# A helical minibinder against a Rhodopseudomonas PAS domain-containing protein

This site on a PAS domain-containing protein from Rhodopseudomonas posed a mixed chemical problem. Proline, methionine and phenylalanine formed a greasy patch, bordered by charged side chains and exposed backbone. A binder had to cover the nonpolar surface while accommodating polar groups that would otherwise bond to water.

Target sequence: MFANPSSVEVVRHVPHRWLISQWARGGRIPDPAMVPFAFEPASLDMSRSIVTRVVGLAEPRRYQILHYGSLLSAATGLEPRGLHLDEFLSPAARDHMLAQYELCRRSRKPVYSISSVSDAHDVPVDYEKLLLPFTNAGGEVHCIFTTSLLISTEGRFERDGIFANGDFPAPRSAVVYTINVARQNLVPSSVAV

Starting binder, 63 residues in three helices: MEEEKLLEELSKLAEAIQAAGDKELYKEAQKVFIKLNNIPATDEEEYAEILKKMIEAFKKLLE

In silico complex, binder last:
């Protein structure tokens, strides 16, 4: 997947910039269940968010859904908690989404995208998506937080809109960024031998 | 491993706090989490002590 390196200024939705800033204070989390506690409540909307656990050592990794926001469930008609991303998405949507998750895990950076999909009436629906990688104590990315927001109001982000047939469509177009930001409270330097 | 047991207990407490649906409890849990999670740890023993403190604090919030 090709991605554009960028600064936080490309992130259109200001609360998503705040999520990146809050993530940057640590970017570490003991367990995926703690993800919501990493953010200020005013910045966070779990109803349009996904929390996944990174599973296995194979390339590419698998991503098990631990939280799937209620707005997403209402829009898709799906309750995919416990499933892996590769189990419930169509092949085309799966490949696009997994590529962003893999980019986020491998780069250890926030991944931001602006995507366009067609709703059931061939009307474009534009949305932004933010992926934040959380590391464990060993420095491995073990959890990815994802949140999305509808940009366009012409198309419908609901079951009879872009999720007609109970499936998330592959995007017509997407622009993907990795966000350059330093994590602020990283583990102190240790003297190497 | 002790770390695995601590993480499992912490996960259960975190889920319990979220399931309570109490906005003020959630805010207090966030404050405690951010404070303790920002403490640097240079080895596994220091990290385990941070996890134990999180567990104790979350247990108190749920009392």
């Amino acid at each position: 997947m090709f991605a554009n390196p960028s600064s936080v200024e490309v992130v259109r939705h200001v609360p998503h910039r705040w999520l990146i800033s809050q993530w940057a204070r640590g970017g570490r989390i003991p367990d995926p269940a703690m993800v919501p506690f990493a953010f200020e409540p005013a910045s966070l909307d779990m109803s349009r968010s996904i929390v996944t656990r990174v599973v296995g050592l194979a390339e590419p990794r698998r991503y098990q859904i631990l939280h799937y926001g209620s707005l997403l469930s209402a829009a898709t008609g799906l309750e995919p908690r416990g499933l892996h991303l590769d189990e419930f998405l169509s092949p085309a949507a799966r490949d696009h989404m997994l590529a962003q998750y893999e980019l986020c895990r491998r780069s250890r950076k926030p991944v931001y995208s602006i995507s366009s999909v067609s709703d059931a009436h061939d009307v474009p629906v534009d949305y932004e998506k933010l992926l934040l990688p959380f590391t464990n104590a060993g420095g491995e990315v073990h959890c990815i937080f994802t949140t999305s927001l509808l940009i366009s109001t012409e198309g419908r982000f609901e079951r009879d809109g872009i999720f007609a047939n109970g499936d998330f469509p592959a995007p017509r177009s997407a622009v993907v960024y990795t966000i350059n930001v330093a994590r602020q409270n990283l583990v102190p330097s240790s003297v190497a031998v | 491993m002790e770390e695995e047991k601590l993480l499992e207990e912490l996960s259960k407490l975190a889920e319990a706090i979220q399931a309570a649906g109490d906005k003020e409890l959630y805010k207090e849990a966030q404050k405690v989490f951010i404070k303790l999670n920002n403490i640097p740890a240079t080895d596994e023993e220091e990290y385990a002590e941070i996890l134990k403190k999180m567990i104790e604090a979350f247990k108190k919030l749920l009392e």

Every structure and outcome here came from a model that predicted and scored the interface, and none was confirmed by experiment. Each trial was compared with the parent, the best design up to that point. Replacements were always in the binder, and target residues are identified as such.

## Helix 1 and the target's prolines

Trial 1 made L10I in helix 1, where the leucine lay against target P30 and M34. The variant scored below the parent and was dropped. Isoleucine kept target M34 but lost P30, suggesting that a side chain branched nearer the backbone fitted this spot less well.

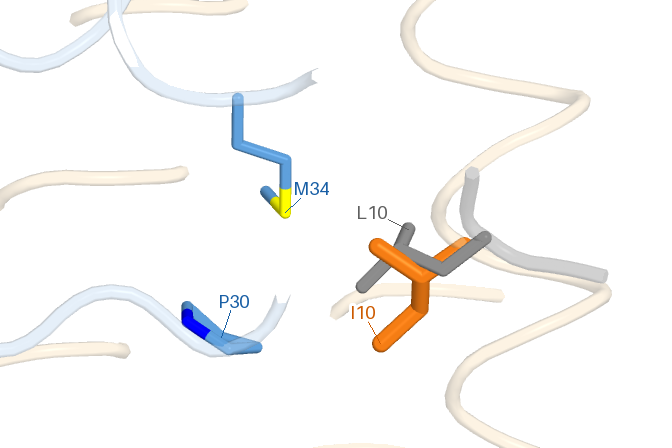
L10I beside target P30 and M34, with the old side chain gray, the new one orange and target residues blue. Throughout, dashed lines are the polar contacts of just the one model drawn; some don't hold up in repeat predictions, and the text doesn't count them.

Trial 2 combined L10F, S11D and I39D. L10 touched target P30 and M34, S11 hydrogen-bonded to target D31, and loop residue I39 grazed target R28. The predicted effect was strongly negative, and the binder could not be placed reliably. An oversized ring or repulsion between the new D11 and target D31 may have contributed.

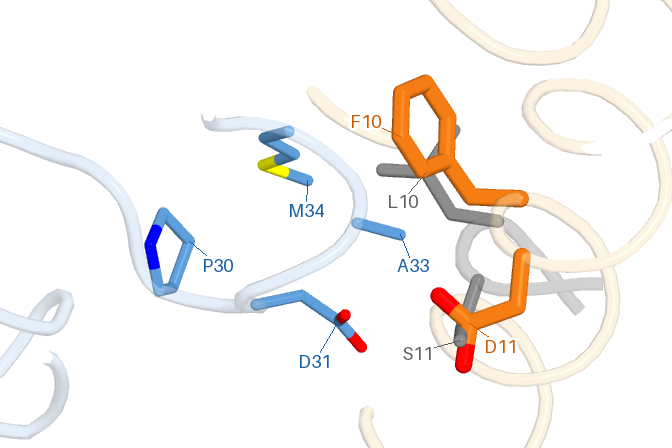
L10F and S11D near target P30, D31, A33 and M34.

Trial 3 made K5E, Y26F and N38G. K5 had no lasting contact, while in helix 2, Y26 met target P36 and F37 and hydrogen-bonded to the P36 backbone, and N38 brushed target R25 and N185. Predicted binding improved, and this variant became the parent. F26 gave up the hydrogen bond but added target P41, whereas E5 and G38 held no steady contacts. A wholly nonpolar ring may have suited the two prolines, although no replacement was tested alone.

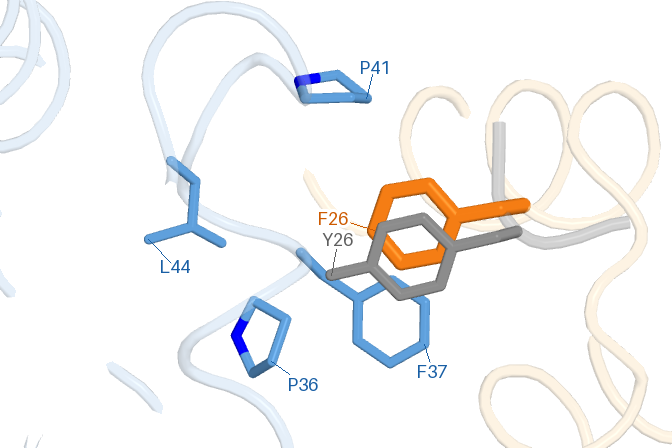
Y26F among target P36, F37, P41 and L44.

Trial 4 paired L7I with S11A in helix 1, where L7 touched target P30 and S11 hydrogen-bonded to target D31. The pair was predicted to be helpful and was carried forward. I7 kept target P30, both new residues rested against target D31, and binder I34 gained target A38, though F58 lost target M34. Closer packing may have outweighed the loss of a hydrogen bond that water could replace.

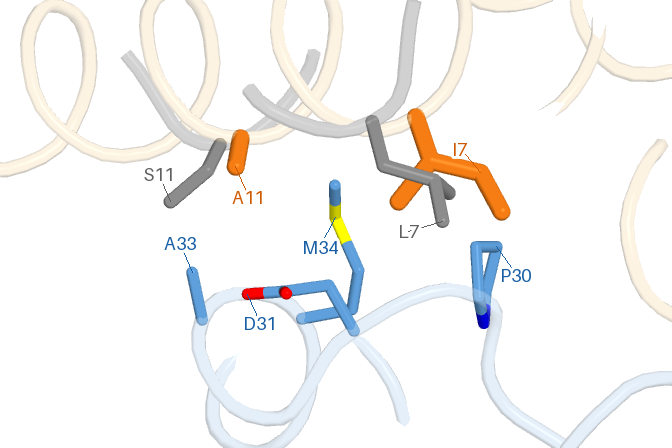
L7I and S11A beside target P30, D31, A33 and M34.

## The C-terminus and the surface around target F37

Trial 5 made E63S at the C-terminus, which had no persistent contact with the target. Predicted binding was essentially unchanged, and the parent stayed. Serine found no partner either, as expected so far from the interface.

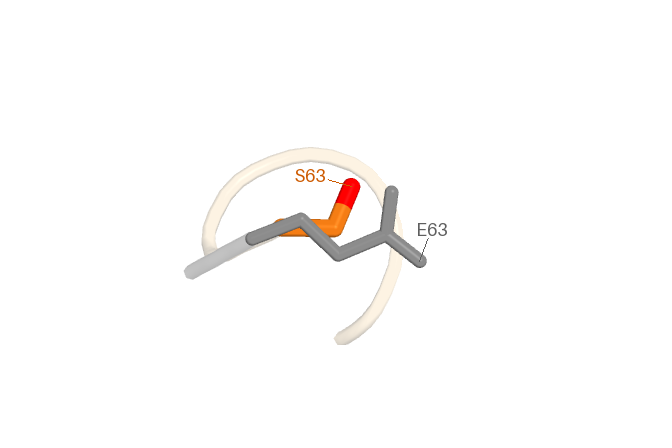
E63S, with no target residue near enough to be drawn.

Trial 6 combined L10Y, Q18L and F26I. L10 bridged target P30 and M34, while Q18 and F26 both lay against target P36 and F37. The variant scored far below the parent. The binder shifted, Y10 lost target P30, and I26 only skimmed target F37, although L18 kept its partners. Extra bulk at position 10 and less reach at 26 could both have unsettled the fit.

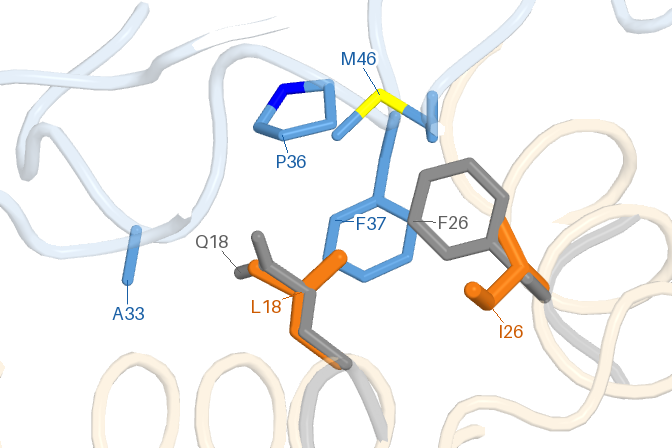
Q18L and F26I near target A33, P36, F37 and M46, with the parent laid onto the variant's pose.

Trial 7 made I17E, Q30I and F33N, at three residues that touched target F37. Q30 also hydrogen-bonded to the target backbone, and F33 covered target I29, P30, M34 and A38. The set was predicted to be very harmful, and no dependable arrangement of the complex emerged. The likely cost was putting polar groups against the greasy patch while removing a backbone hydrogen-bond partner.

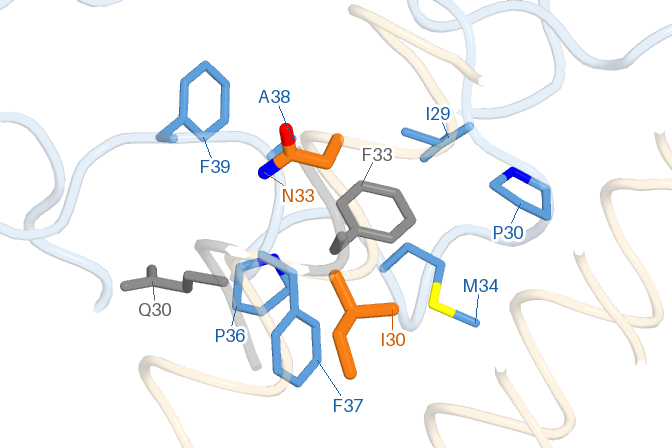
F33N and Q30I laid onto the parent's pose, near target P30, M34, F37 and F39.

Trial 8 made Q30R alone in helix 2. The glutamine touched target F37 and P41 and hydrogen-bonded to the backbone of target P36 and F39. The predicted effect was positive, and R30 entered the parent. Arginine bonded to the backbone of target F37 and F39, lay along those residues and E40, and formed a salt bridge with E40. Its longer reach and polar contacts apparently outweighed the nearby positive charge of target R25.

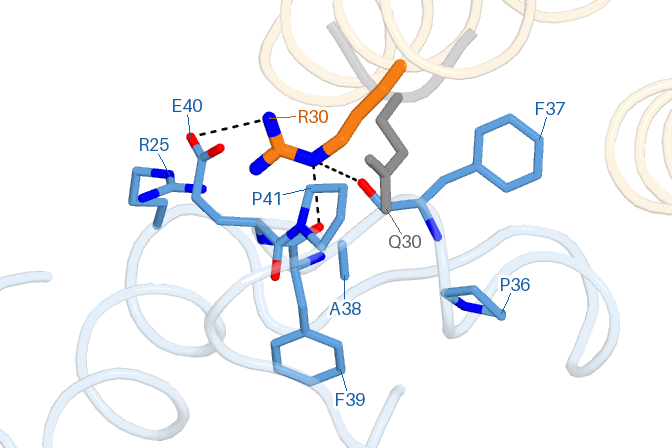
Q30R with target R25, F37, F39, E40 and P41.

## The loop beside target R28 and the face of helix 1

Trial 9 made A41S in the loop after helix 2, where alanine had no regular partner. The variant scored level with the parent and was not kept. Serine hydrogen-bonded to target R28, which binder Y47 now also touched. Such a peripheral bond probably offered little over bonding to water.

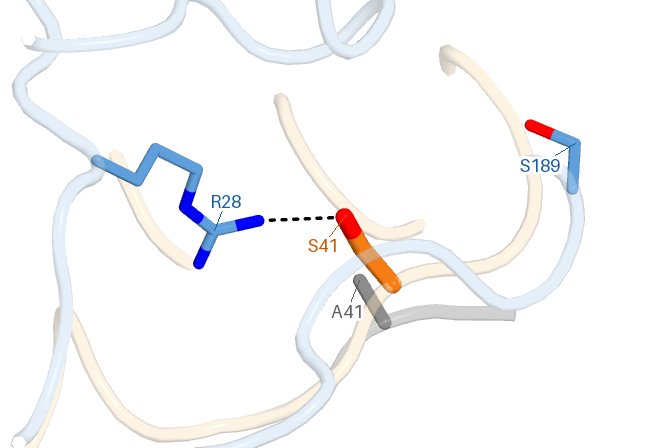
A41S near target R28 and S189.

Trial 10 combined E3L, A11S and T42K. E3 grazed target A137, A11 rested on target D31, and T42 had no stable contact. The set was predicted to be harmless, but brought no gain and was left behind. S11 restored the hydrogen bond to target D31, while L3 and K42 added no contacts. That bond therefore seemed optional.

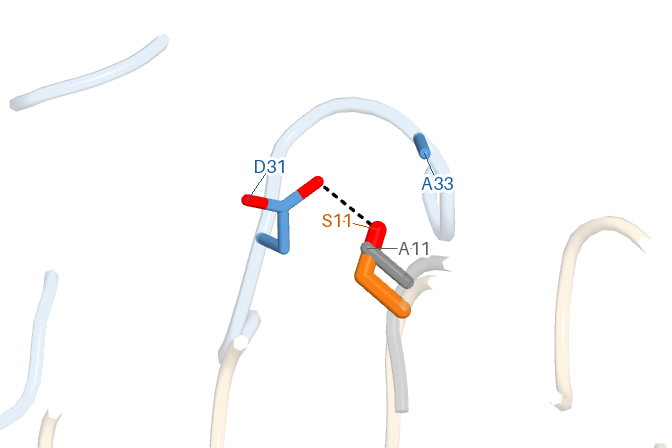
A11S beside target D31 and A33.

Trial 11 paired I17R with I39V. I17 in helix 1 touched target F37, and the I39 backbone hydrogen-bonded to target R28. Predicted binding was greatly reduced. The binder moved, R17 found no steady partner, Q18 lost target F37 and L10 lost target P30. Because V39 kept the backbone bond, a charge at the nonpolar position 17 was the likelier cause.

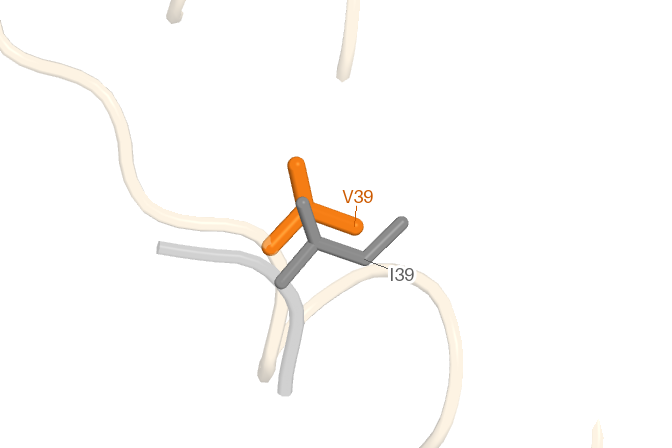
I39V, with no target residue close enough to appear.

Trial 12 made A14E, F26L and I39Y. A14 sat against target M34 and F37, F26 spanned target P36, F37 and P41, and I39 bonded through its backbone to target R28. This combination scored far below the parent. E14 and Y39 kept those contacts, but L26 lost both prolines and binder I17 lost target F37. Crowding a carboxylate into an alanine's nonpolar space was plausibly costly, as was losing the ring.

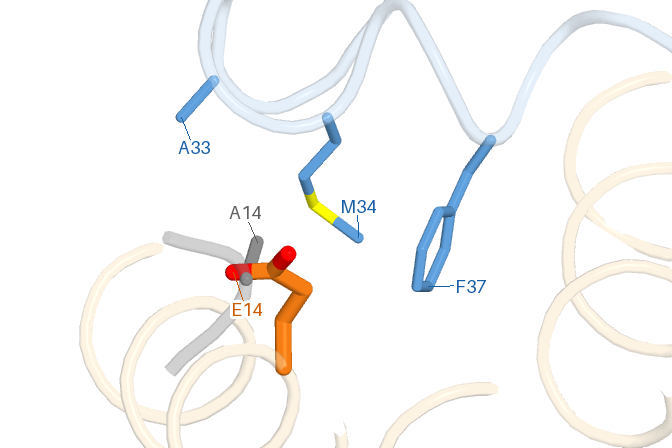
A14E against target A33, M34 and F37.

Trial 13 made E8D in helix 1 and T42K in the loop, where neither residue engaged the target consistently. The predicted effect was neutral, and the parent stood. The new side chains also stayed free, which probably explained the indifference.

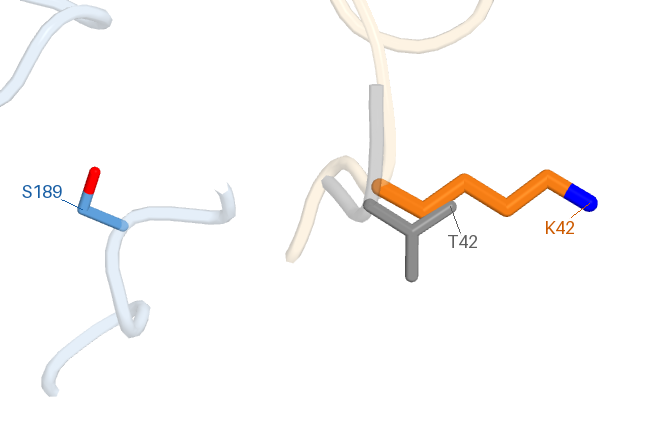
T42K near target S189.

Trial 14 paired A11V with E15R, at residues touching target D31 and A33 respectively. Predicted binding was about the same, so neither was retained. Valine reached both target residues, while arginine only brushed A33, and binder Q18 and R30 each lost a hydrogen bond to the target backbone. The gains and losses may have cancelled.

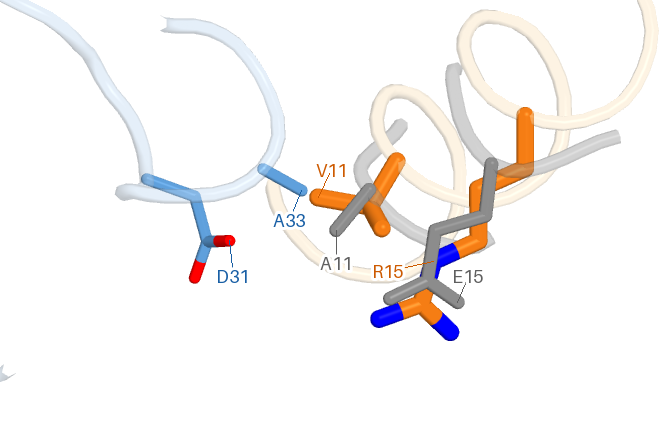
A11V and E15R beside target D31 and A33.

## Helix 2 along the target backbone

Trial 15 combined L10N and N37H. L10 covered target P30 and M34, and binder N37 exchanged hydrogen bonds with target R28 that involved both backbones. The pair was predicted to be very harmful. H37 kept the bond to the target backbone and touched target R28, I29 and P30, but the binder backbone at 37 and 39 lost its bonds to R28. N10 also lost target P30. Either the weakened nonpolar cover or the disturbed bonding could have been responsible.

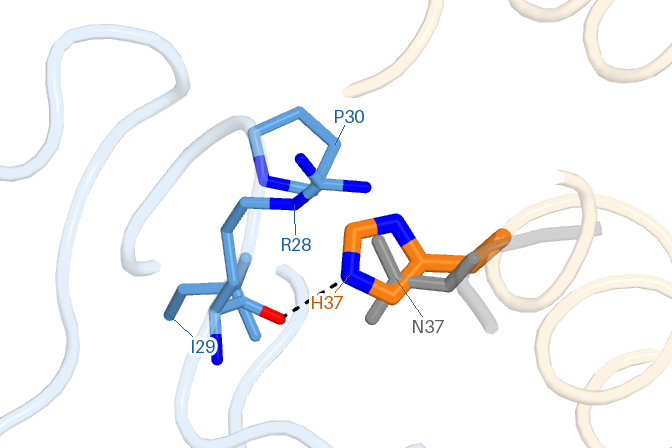
N37H beside target R28, I29 and P30.

Trial 16 made F26M, R30Y and I39T. F26 touched target P36, F37 and P41, R30 bonded to target E40 and nearby backbone, and the I39 backbone held target R28. The variant scored about even with the parent, which stayed. M26 kept only target F37, and T39 just grazed R28. Y30 hydrogen-bonded to target R25 and lay along target A38 to P41, perhaps compensating for those losses. The salt bridge thus appeared replaceable.

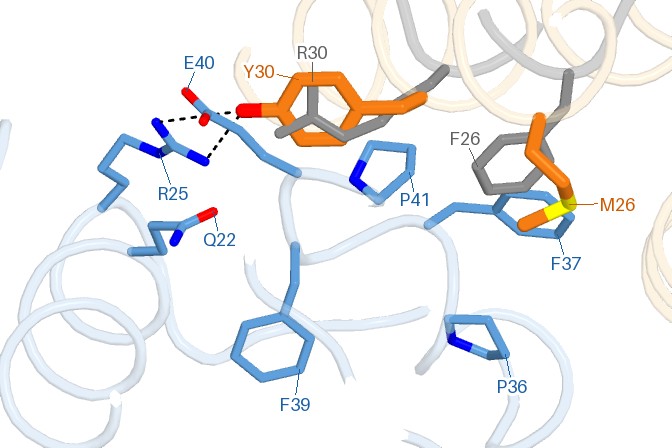
R30Y and F26M among target R25, P36, F37, F39, E40 and P41.

Trial 17 combined R30E, F33L and P40Y. R30 paired with target E40, F33 lay on target M34 and F37, and loop residue P40 lightly touched target S189. The predicted effect was strongly negative. With no trustworthy placement, contacts could not explain it. Repulsion from target E40, the missing ring at 33 and an altered loop were all possible causes.

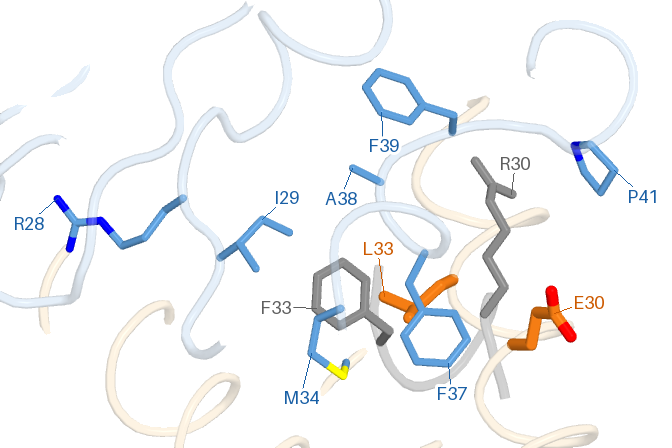
R30E and F33L laid onto the parent's pose, near target M34, F37, A38, F39 and P41.

## The whole interface

The best design came from trial 8 and scored far above the start, with a confidently predicted interface. It carried K5E, L7I, S11A, Y26F, Q30R and N38G.

Final binder: MEEEELIEELAKLAEAIQAAGDKELFKEARKVFIKLNGIPATDEEEYAEILKKMIEAFKKLLE

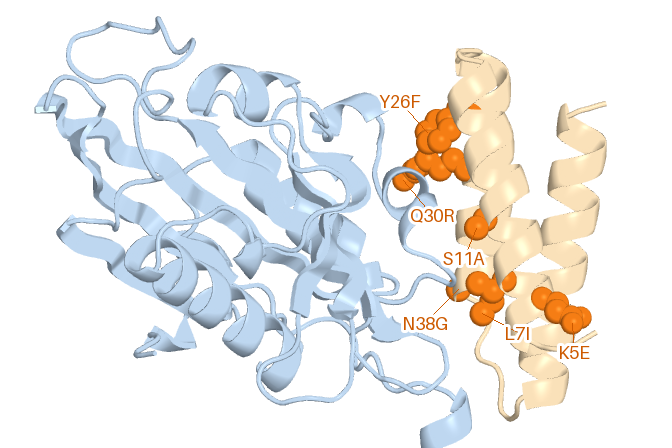
The final complex, with the target pale blue, the binder pale orange and side chains that differ from the start as orange spheres.

The predictions favored continuous nonpolar cover over target P30, M34 and F37. Its center was leucine at binder position 10, a small alanine at 14, isoleucine at 17 and phenylalanines at 26 and 33, supported by I7, L51 and F58. Of those central positions, only 10 was tested alone, and even isoleucine scored below leucine there.

At the rim, they favored a long, hydrogen-bonding side chain at 30 that reached target F39 and E40, either arginine or possibly tyrosine. Binder positions 37 and 39 held target R28 through their backbones. Position 11 accepted alanine, serine or valine, and the replacements at 8, 41, 42 and 63 made little difference.

The predictions argued against bulky or polar residues at 10, charges at 14 or 17, losing the ring at 33, and acids facing target D31 or E40, although each of these warnings came from trials with several replacements.